Side-chain substitutions in an antibody Fv against a DUF433 protein

The target was a DUF433 domain-containing protein from the Terrabacteria group: MIARQPGIRRGRPILAGTSVSVNRIVRWHKQGIAPEEIGRRIGHVSIAQIYAALTYYHANREAVEADMAGEDEEADRLEQEWYEAERGQR

The starting binder was this antibody Fv: VH: QVQLVQSGAEVKKPGASVKVSCKAFGYTFYDYFIHWVRQAPGQGLEWVGWINSEVGETNYAQKFQGRVTMTRDTSISTAYMELSRLRSDDTAVYYCAREFEIDEALDIWGQGTMVTVSS VL: DIQMTQSPSSVSASVGDRVTIACRASESIYNFLNWYQQRPGKAPQLLIYAASRLRSGVPSRFSGSGSGTDFTLTINSLQPEDFATYYCQQSYFWSSTFGGGTKLEIK

This is the structural model for those sequences.
């Protein structure tokens, strides 16, 4: 149910047969969204796949948390660069 | 510099098509979705759709289903939006914007492309 | 589809005033609510994401609150540069809907 595929999410863990990453599922669930609601809103995945993603996360917690932190750091850096360029660099 | 730069203004007749480009600079283009949002003169923002830059998957607002096509060329870090069968109420500024991955907000916006549809 | 209702549609205020803008979703969107500022002739700029998180560089006089269906943007001590149009946007599960906008005008 969990796969890595070259060219999809830079090889990050995904729900097999989709482009939905384990990271995306974990981020939604951390907001307090129930697995059943996540599955319903995505619409093309099973509840079993959602729980597989959460199980994968708990089995690989350090690696997944480090990867998500890296995503956060890159996003924050690019945002600050954009913001400074927008202000005209005084 | 992180930025999105869009193609220039377009004037079209009803029934024609328009294709707007949006080139990304300063970040890894395929890591982020690109959204398209339009704004008619004096009106509010209206979401048109998004494209997953990595795999090309798209999602369009129901209003535009069947008339809009979003594509991208990752080799030149460019997203495209094509709108067909234009009519006068498609006159608007069309923005591209990058999705902020964590909360899906739109953190980087292009300068906008004015598309005018007149008989 | 998730509908976003934004109010008021316009407000007149003076420099130094406190202004509150409301946004309501037709169903729970948890905290997937974002606020944008648009100055005349400019692209929108993200101010607040995740209902209450300020973008880097946004002045602390801006604040966002709410969750679920009811959200507010508050501007404390209005400054001349704050006269613009403000939009809320829901971003729940890859969908997107903007509120109708609130034009903030100088009195």
């Amino acid at each position: 149910m969990i796969a890595r595929q070259p060219g999809i999410r830079r090889g990050r863990p995904i729900l097999a047969g989709t482009s939905v990453s384990v990271n995306r599922i974990v981020r939604w669930h951390k907001q307090g969204i129930a697995p059943e609601e996540i599955g319903r809103r995505i619409g093309h995945v099973s509840i079993a796949q959602i729980y597989a993603a959460l199980t994968y996360y708990h089995a690989n917690r350090e690696a997944v948390e480090a990867d998500m932190a890296g995503e956060d750091e890159e996003a924050d850096r690019l945002e600050q660069e954009w913001y400074e360029a927008e202000r005209g660099q005084r | 510099q992180v930025q999105l730069v869009q193609s220039g203004a377009e004037v079209k007749k009803p029934g024609a098509s328009v294709k707007v480009s949006c080139k990304a600079f300063g970040y890894t283009f395929y890591d982020y979705f690109i959204h398209w949002v339009r704004q008619a003169p004096g009106q509010g923002l209206e979401w048109v759709g998004w494209i997953n830059s990595e795999v090309g998957e798209t999602n369009y607002a129901q209003k535009f289903q069947g008339r809009v096509t979003m594509t991208r060329d990752t080799s030149i870090s460019t997203a495209y939006m094509e709108l067909s069968r234009l009519r006068s109420d498609d006159t608007a500024v069309y923005y591209c914007a990058r999705e902020f991955e964590i909360d899906e907000a739109l953190d980087i916006w292009g300068q906008g492309t004015m598309v005018t549809v007149s008989s | 589809d998730i509908q976003m209702t934004q109010s008021p549609s316009s407000v007149s205020a003076s420099v130094g005033d406190r202004v509150t803008i409301a946004c309501r979703a037709s169903e729970s969107i948890y905290n997937f609510l974002n606020w944008y500022q648009q100055r005349p002739g400019k692209a929108p700029q993200l101010l607040i994401y995740a209902a209450s998180r300020l973008r880097s560089g946004v002045p602390s006089r801006f604040s966002g609150s709410g969750s679920g269906t009811d959200f507010t943007l508050t501007i404390n001590s209005l400054q001349p540069e704050d006269f613009a149009t403000y939009y809320c946007q829901q971003s729940y599960f890859w969908s997107s809907t903007f509120g109708g906008g609130t034009k903030l005008e100088i009195k």

The site ran from a target loop bearing R9 and R10, across a helical patch where W28, I33 and I38 lay alongside R24 and R41, to a helical stretch carrying E71, A75, E79 and W82. Binder residues are marked HC or LC for the heavy or light chain, unmarked residues belong to the target, and numbering is sequential along each chain. All structures and binding effects came from computed models of the complex, and none was measured.

We begin with LC R55→H in CDR-L2, where the arginine lay against E79 and formed a salt bridge with it. This substitution was expected to lower affinity sharply. The complex could not be modelled reliably, but a shorter, mostly neutral histidine would probably struggle to replace that charge pair.

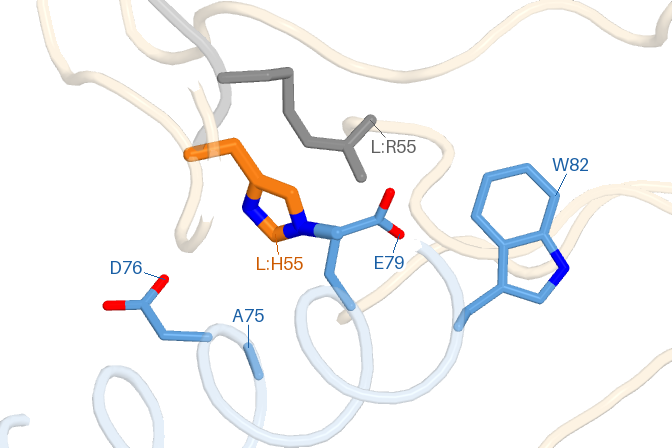
LC R55→H is shown near A75, D76, E79 and W82, with the old side chain gray, the new one orange and target residues blue. Each close-up shows one of several predicted models, with close polar atoms joined by dashes; the text counts only contacts that most of the models share.

HC I108→V shortened a CDR-H3 side chain resting on W82. When it was applied, predicted binding stayed about flat. Valine still reached W82, which may have sufficed, although HC Y27 and HC R98 lost contact with L78. The isoleucine was kept.

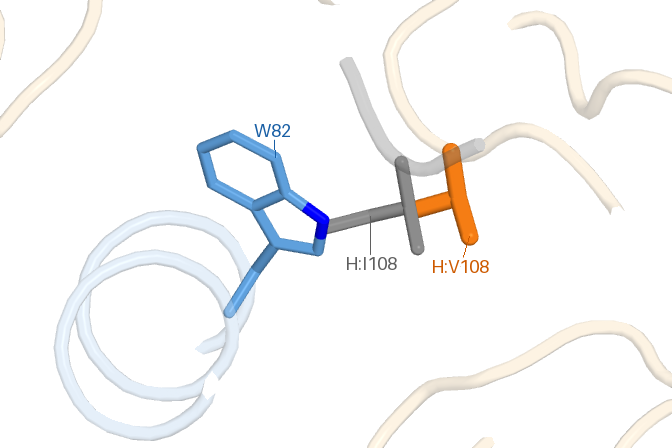
HC I108→V is shown beside W82.

HC E99→L + LC F93→Y altered a CDR-H3 glutamate paired with R24 and a CDR-L3 ring nestled among W28, I33, I38 and R41. Checked in silico, the pair looked like a large downgrade. No dependable binding arrangement emerged, and the lost charge, the added hydroxyl or both could have been responsible.

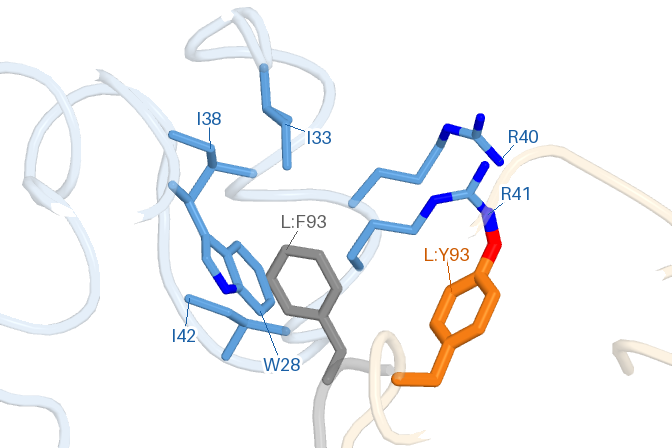
LC F93→Y is shown among W28, I33, I38 and R41.

HC E101→D shortened a CDR-H3 acid that sat close to the similarly charged E71. Had it been adopted, the target would have been held about as tightly, according to the prediction. Aspartate formed salt bridges with R9 and R24 and a backbone hydrogen bond to R24, while LC F93 reached I42. It remained near E71, however, and that lingering repulsion may have limited the benefit.

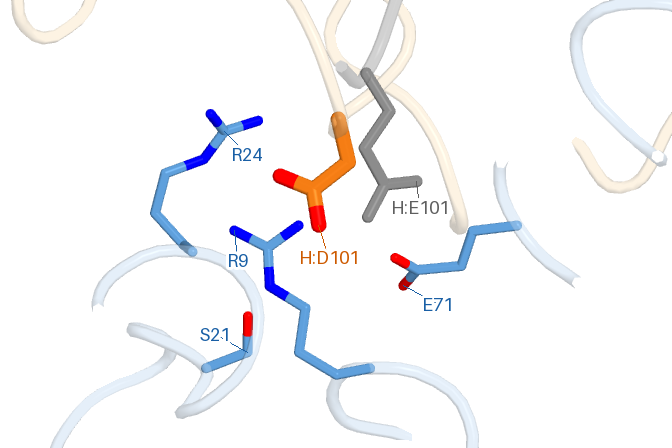
HC E101→D is shown with R9, S21, R24 and E71.

LC W94→Q replaced a CDR-L3 tryptophan that leaned on V20, R24 and W28. Predicted binding afterward was far worse than that of the parent sequence, meaning the best design so far. The model gave no trustworthy placement, but a polar amide plausibly made a poor cover for this largely nonpolar surface.

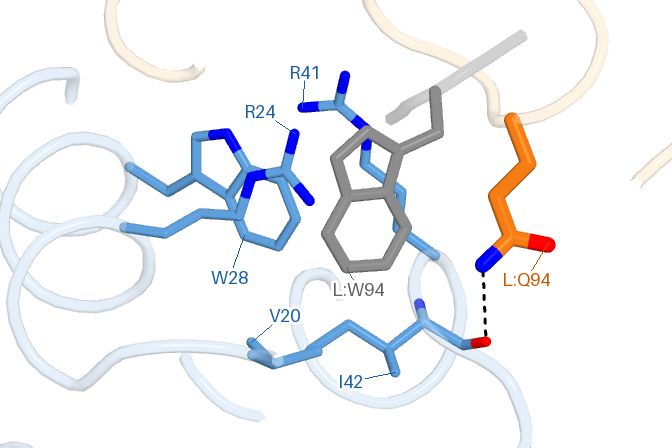
LC W94→Q is shown near V20, R24 and W28.

In the same loop, LC Y92→N removed a tyrosine that hydrogen-bonded to E37 and lay along R41. This variant's computed affinity decreased greatly. Its contacts were uncertain, though asparagine was probably too short to do both of the tyrosine's jobs.

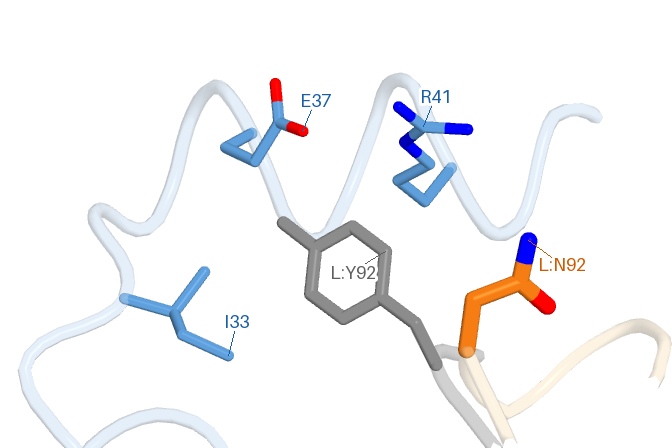
LC Y92→N is overlaid on the parent's pose beside I33, E37 and R41.

HC E101→W put a large aromatic in place of the glutamate near E71. The substitution was expected to raise affinity, and the variant became the parent sequence. Tryptophan settled against E74 and L78, with a backbone hydrogen bond to R24. Elsewhere, LC S56 met E79 and Y83, while HC Y27 and HC Y32 left L78 and HC D31 stopped packing against R10. Relief of charge repulsion and new buried surface may have outweighed those losses.

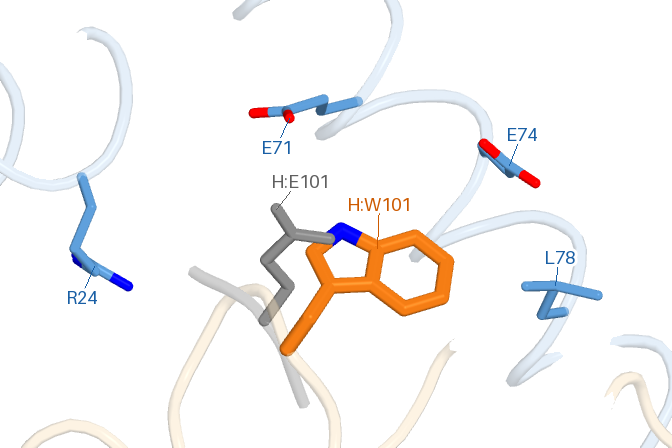
HC E101→W is shown with R24, E71, E74 and L78.

LC F93→Y, this time alone, added a hydroxyl to the ring among W28, I33, I38 and R41. With it applied, predicted binding fell steeply. Tyrosine lay against R40 and R41, having left the three hydrophobic residues. R41 also traded its salt bridge with LC E27 for one with HC E104, and gained contacts with LC F32 and LC S91. The pocket apparently could not accommodate the polar tip.

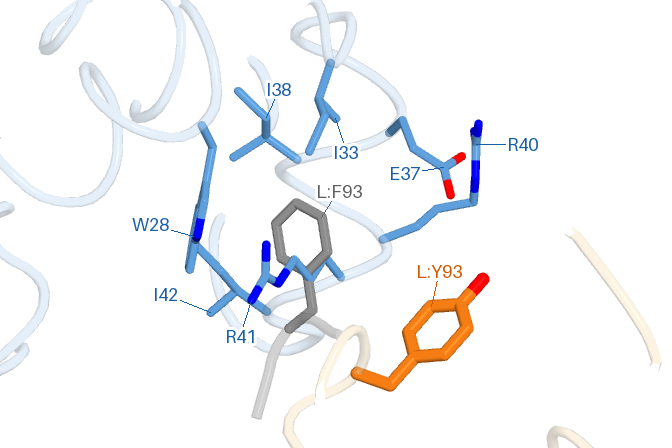
LC F93→Y is shown with W28, I33, I38, R40 and R41.

LC Y30→V + LC F93→N removed two rings, one in CDR-L1 touching I33 and the other in that same pocket. In silico, this looked like a severe downgrade. No reliable complex was obtained. Stripping aromatic cover from around I33 was a likely cause, though the two effects could not be separated.

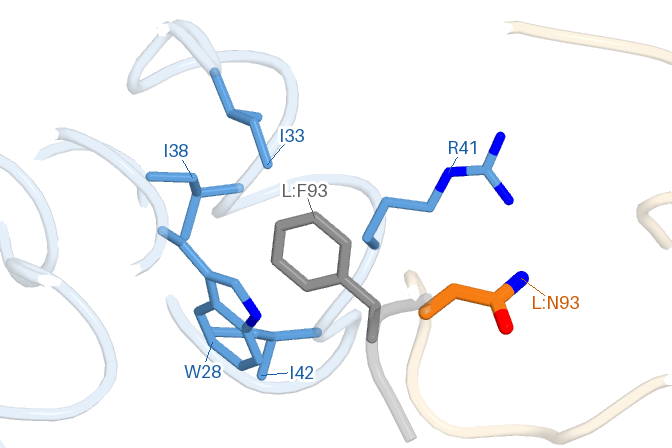
LC F93→N is overlaid on the parent's pose among W28, I33, I38 and R41.

HC D103→L changed a CDR-H3 aspartate with no consistent target contact. With leucine there, the target was predicted to be held more tightly, and the substitution was carried forward. Leucine only grazed E79, and HC E54 lost a hydrogen bond to the I8 backbone, so the contacts explained little. Removing a negative charge near an acidic helix may have helped.

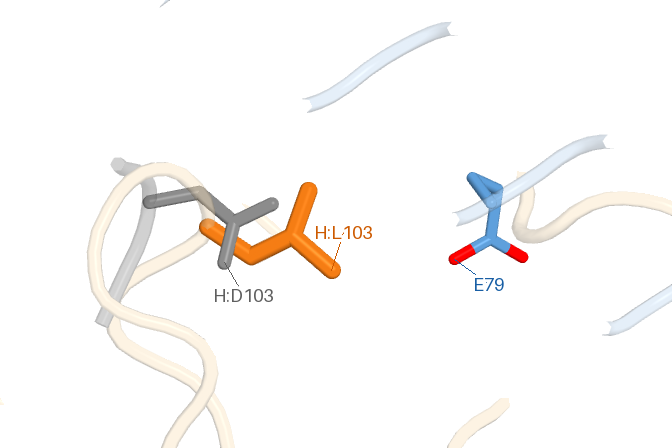
HC D103→L is shown beside E79.

HC N52→Q + HC I102→V lengthened a CDR-H2 residue that brushed R9 and S19 and trimmed a CDR-H3 residue lying against R27 and A75. Modelled binding was worse than that of the parent sequence. Glutamine kept only a faint contact with R9, and valine touched E71 and A75 but not R27. Either substitution might have loosened the fit.

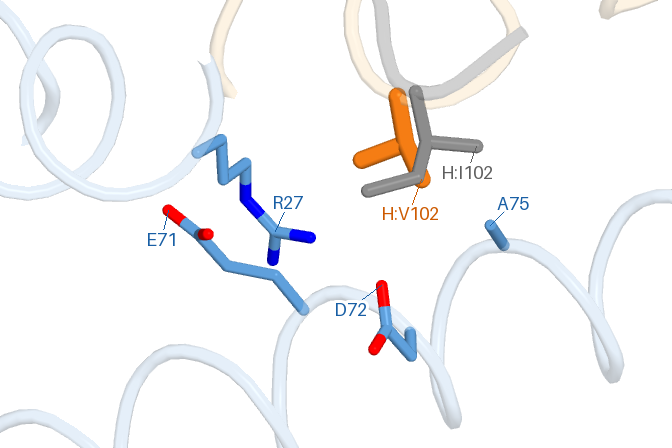
HC I102→V is shown with R27, E71, D72 and A75.

Next came HC E99→F + HC W101→E. In this parent, HC E99 had no stable target partner, while HC W101 rested on E71 and made a backbone hydrogen bond to R24. The variant's predicted affinity increased, and both substitutions entered the parent sequence. Phenylalanine made no lasting target contact, but the restored glutamate formed salt bridges with R9 and R24 and lay along R24. HC I102 gained contact with E71, HC L103 with E79 and LC W94 with R24, whereas HC F100 lost L78 and LC W94 lost V20. Perhaps the altered loop now aimed the glutamate toward the arginines and away from E71, but neither substitution could be credited alone.

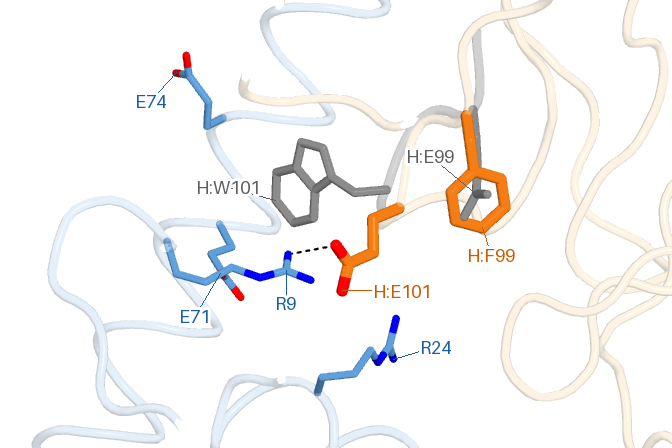
HC E99→F + HC W101→E is shown with R9, R24, E71 and E74.

HC E101→Y then replaced the glutamate bridging R9 and R24. It was expected to lower affinity. Tyrosine rested on E71 with a backbone hydrogen bond to R24, much as tryptophan had, and both salt bridges disappeared. An aromatic thus seemed useful in place of a poorly positioned acid, but costly in place of a well-paired one.

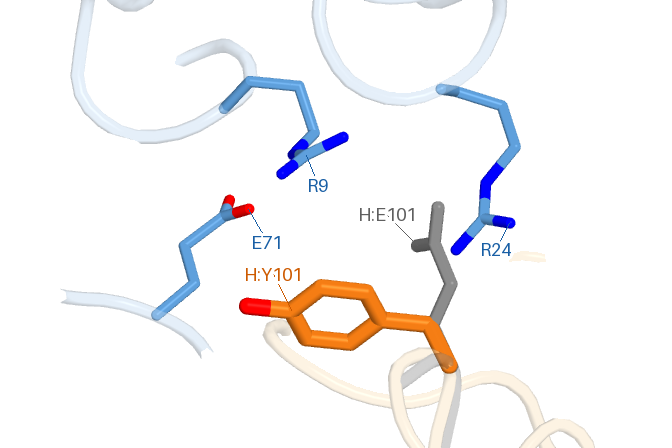
HC E101→Y is shown with R9, R24 and E71.

LC F93→Y was also tried in this parent, where phenylalanine still contacted W28, I33, I38 and R41. Once it was applied, computed binding dropped a long way. Tyrosine retained only R41, and a new hydrogen bond from HC E104 to W28 evidently did not compensate. Again the hydroxyl seemed to keep the ring out of the pocket.

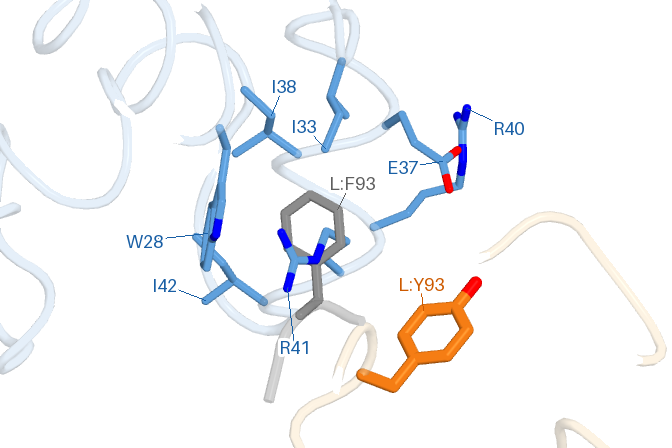
LC F93→Y is shown near W28, I33, I38 and R41.

LC R55→F exchanged the arginine that now paired with E79 and leaned on W82. Checked computationally, it looked like a downgrade. Phenylalanine touched both residues but could form no salt bridge. HC V2 gained contact with W82 and LC S56 made a backbone hydrogen bond to E79, while HC L103 left E79. Together with the histidine result, this suggested that the positive charge mattered beyond packing alone.

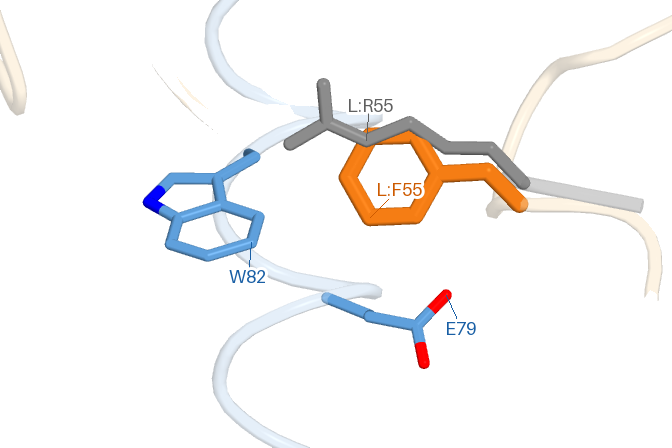
LC R55→F is shown beside E79 and W82.

HC F100→L replaced a CDR-H3 ring seated on A75. Had it been adopted, the predicted hold on the target would have been weaker. Leucine merely skimmed L78, and HC I102 shifted from E71 to R27. LC W94 regained V20 and the LC S56 backbone bonded to E79, but the ring's reach to the small A75 was probably worth more.

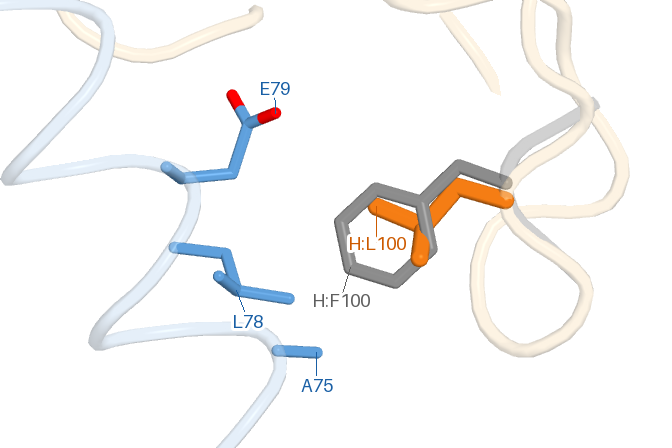
HC F100→L is shown with A75, L78 and E79.

LC W94→M put a flexible, nonpolar chain where tryptophan touched R24 and W28. This variant's predicted affinity was roughly maintained, and the parent sequence stayed unchanged. Methionine kept the R24 contact without reaching W28. Set beside glutamine, which was tested in an earlier parent, it suggested that hydrophobic character mattered more here than the ring itself.

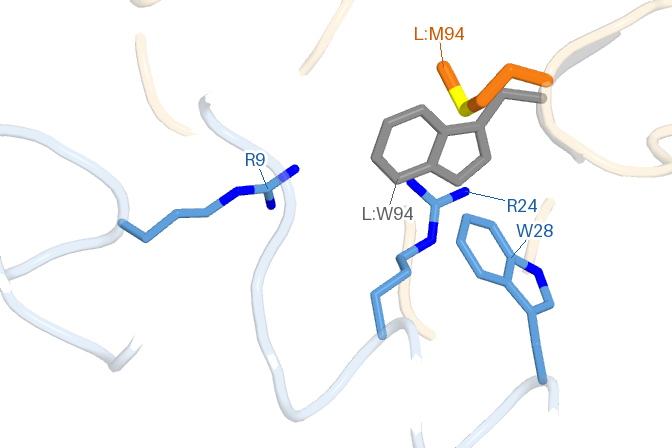
LC W94→M is shown with R9, R24 and W28.

The best design overall carried HC E99→F + HC D103→L, with HC position 101 back at its original glutamate. It was predicted to bind far better than the starting Fv, through a confidently modelled interface.

Its sequence was: VH: QVQLVQSGAEVKKPGASVKVSCKAFGYTFYDYFIHWVRQAPGQGLEWVGWINSEVGETNYAQKFQGRVTMTRDTSISTAYMELSRLRSDDTAVYYCARFFEILEALDIWGQGTMVTVSS VL: DIQMTQSPSSVSASVGDRVTIACRASESIYNFLNWYQQRPGKAPQLLIYAASRLRSGVPSRFSGSGSGTDFTLTINSLQPEDFATYYCQQSYFWSSTFGGGTKLEIK

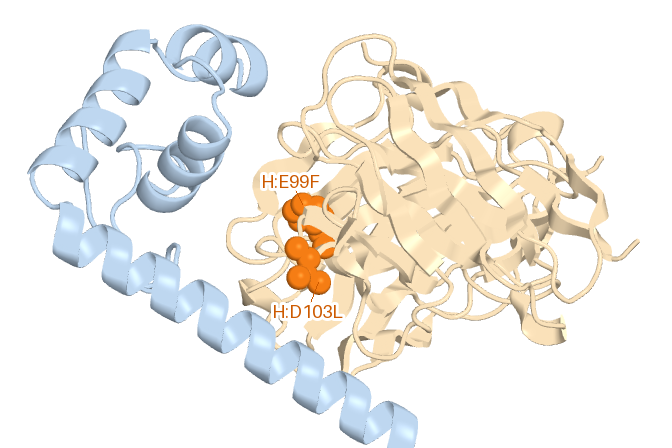
The whole final complex is shown with the target pale blue, the binder pale orange and the side chains that differ from the start as orange spheres.

So what did this target want from a binder? On the light chain, the predictions favored phenylalanine at LC 93 for the pocket of W28, I33 and I38, tyrosine at LC 92 to span E37 and R41, a sizeable nonpolar side chain at LC 94, and arginine at LC 55 opposite E79. In CDR-H3, they favored a ring at HC 100 over A75, leucine over aspartate at HC 103, and either isoleucine or valine at HC 108 against W82. Glutamate suited HC 101 when it could pair with R9 and R24 clear of E71, as it did alongside HC F99 and HC L103. They argued against a hydroxyl at LC 93, polar amides in place of the CDR-L3 rings, losing the charge at LC 55, and leaving unpaired acids near the target's acidic helix.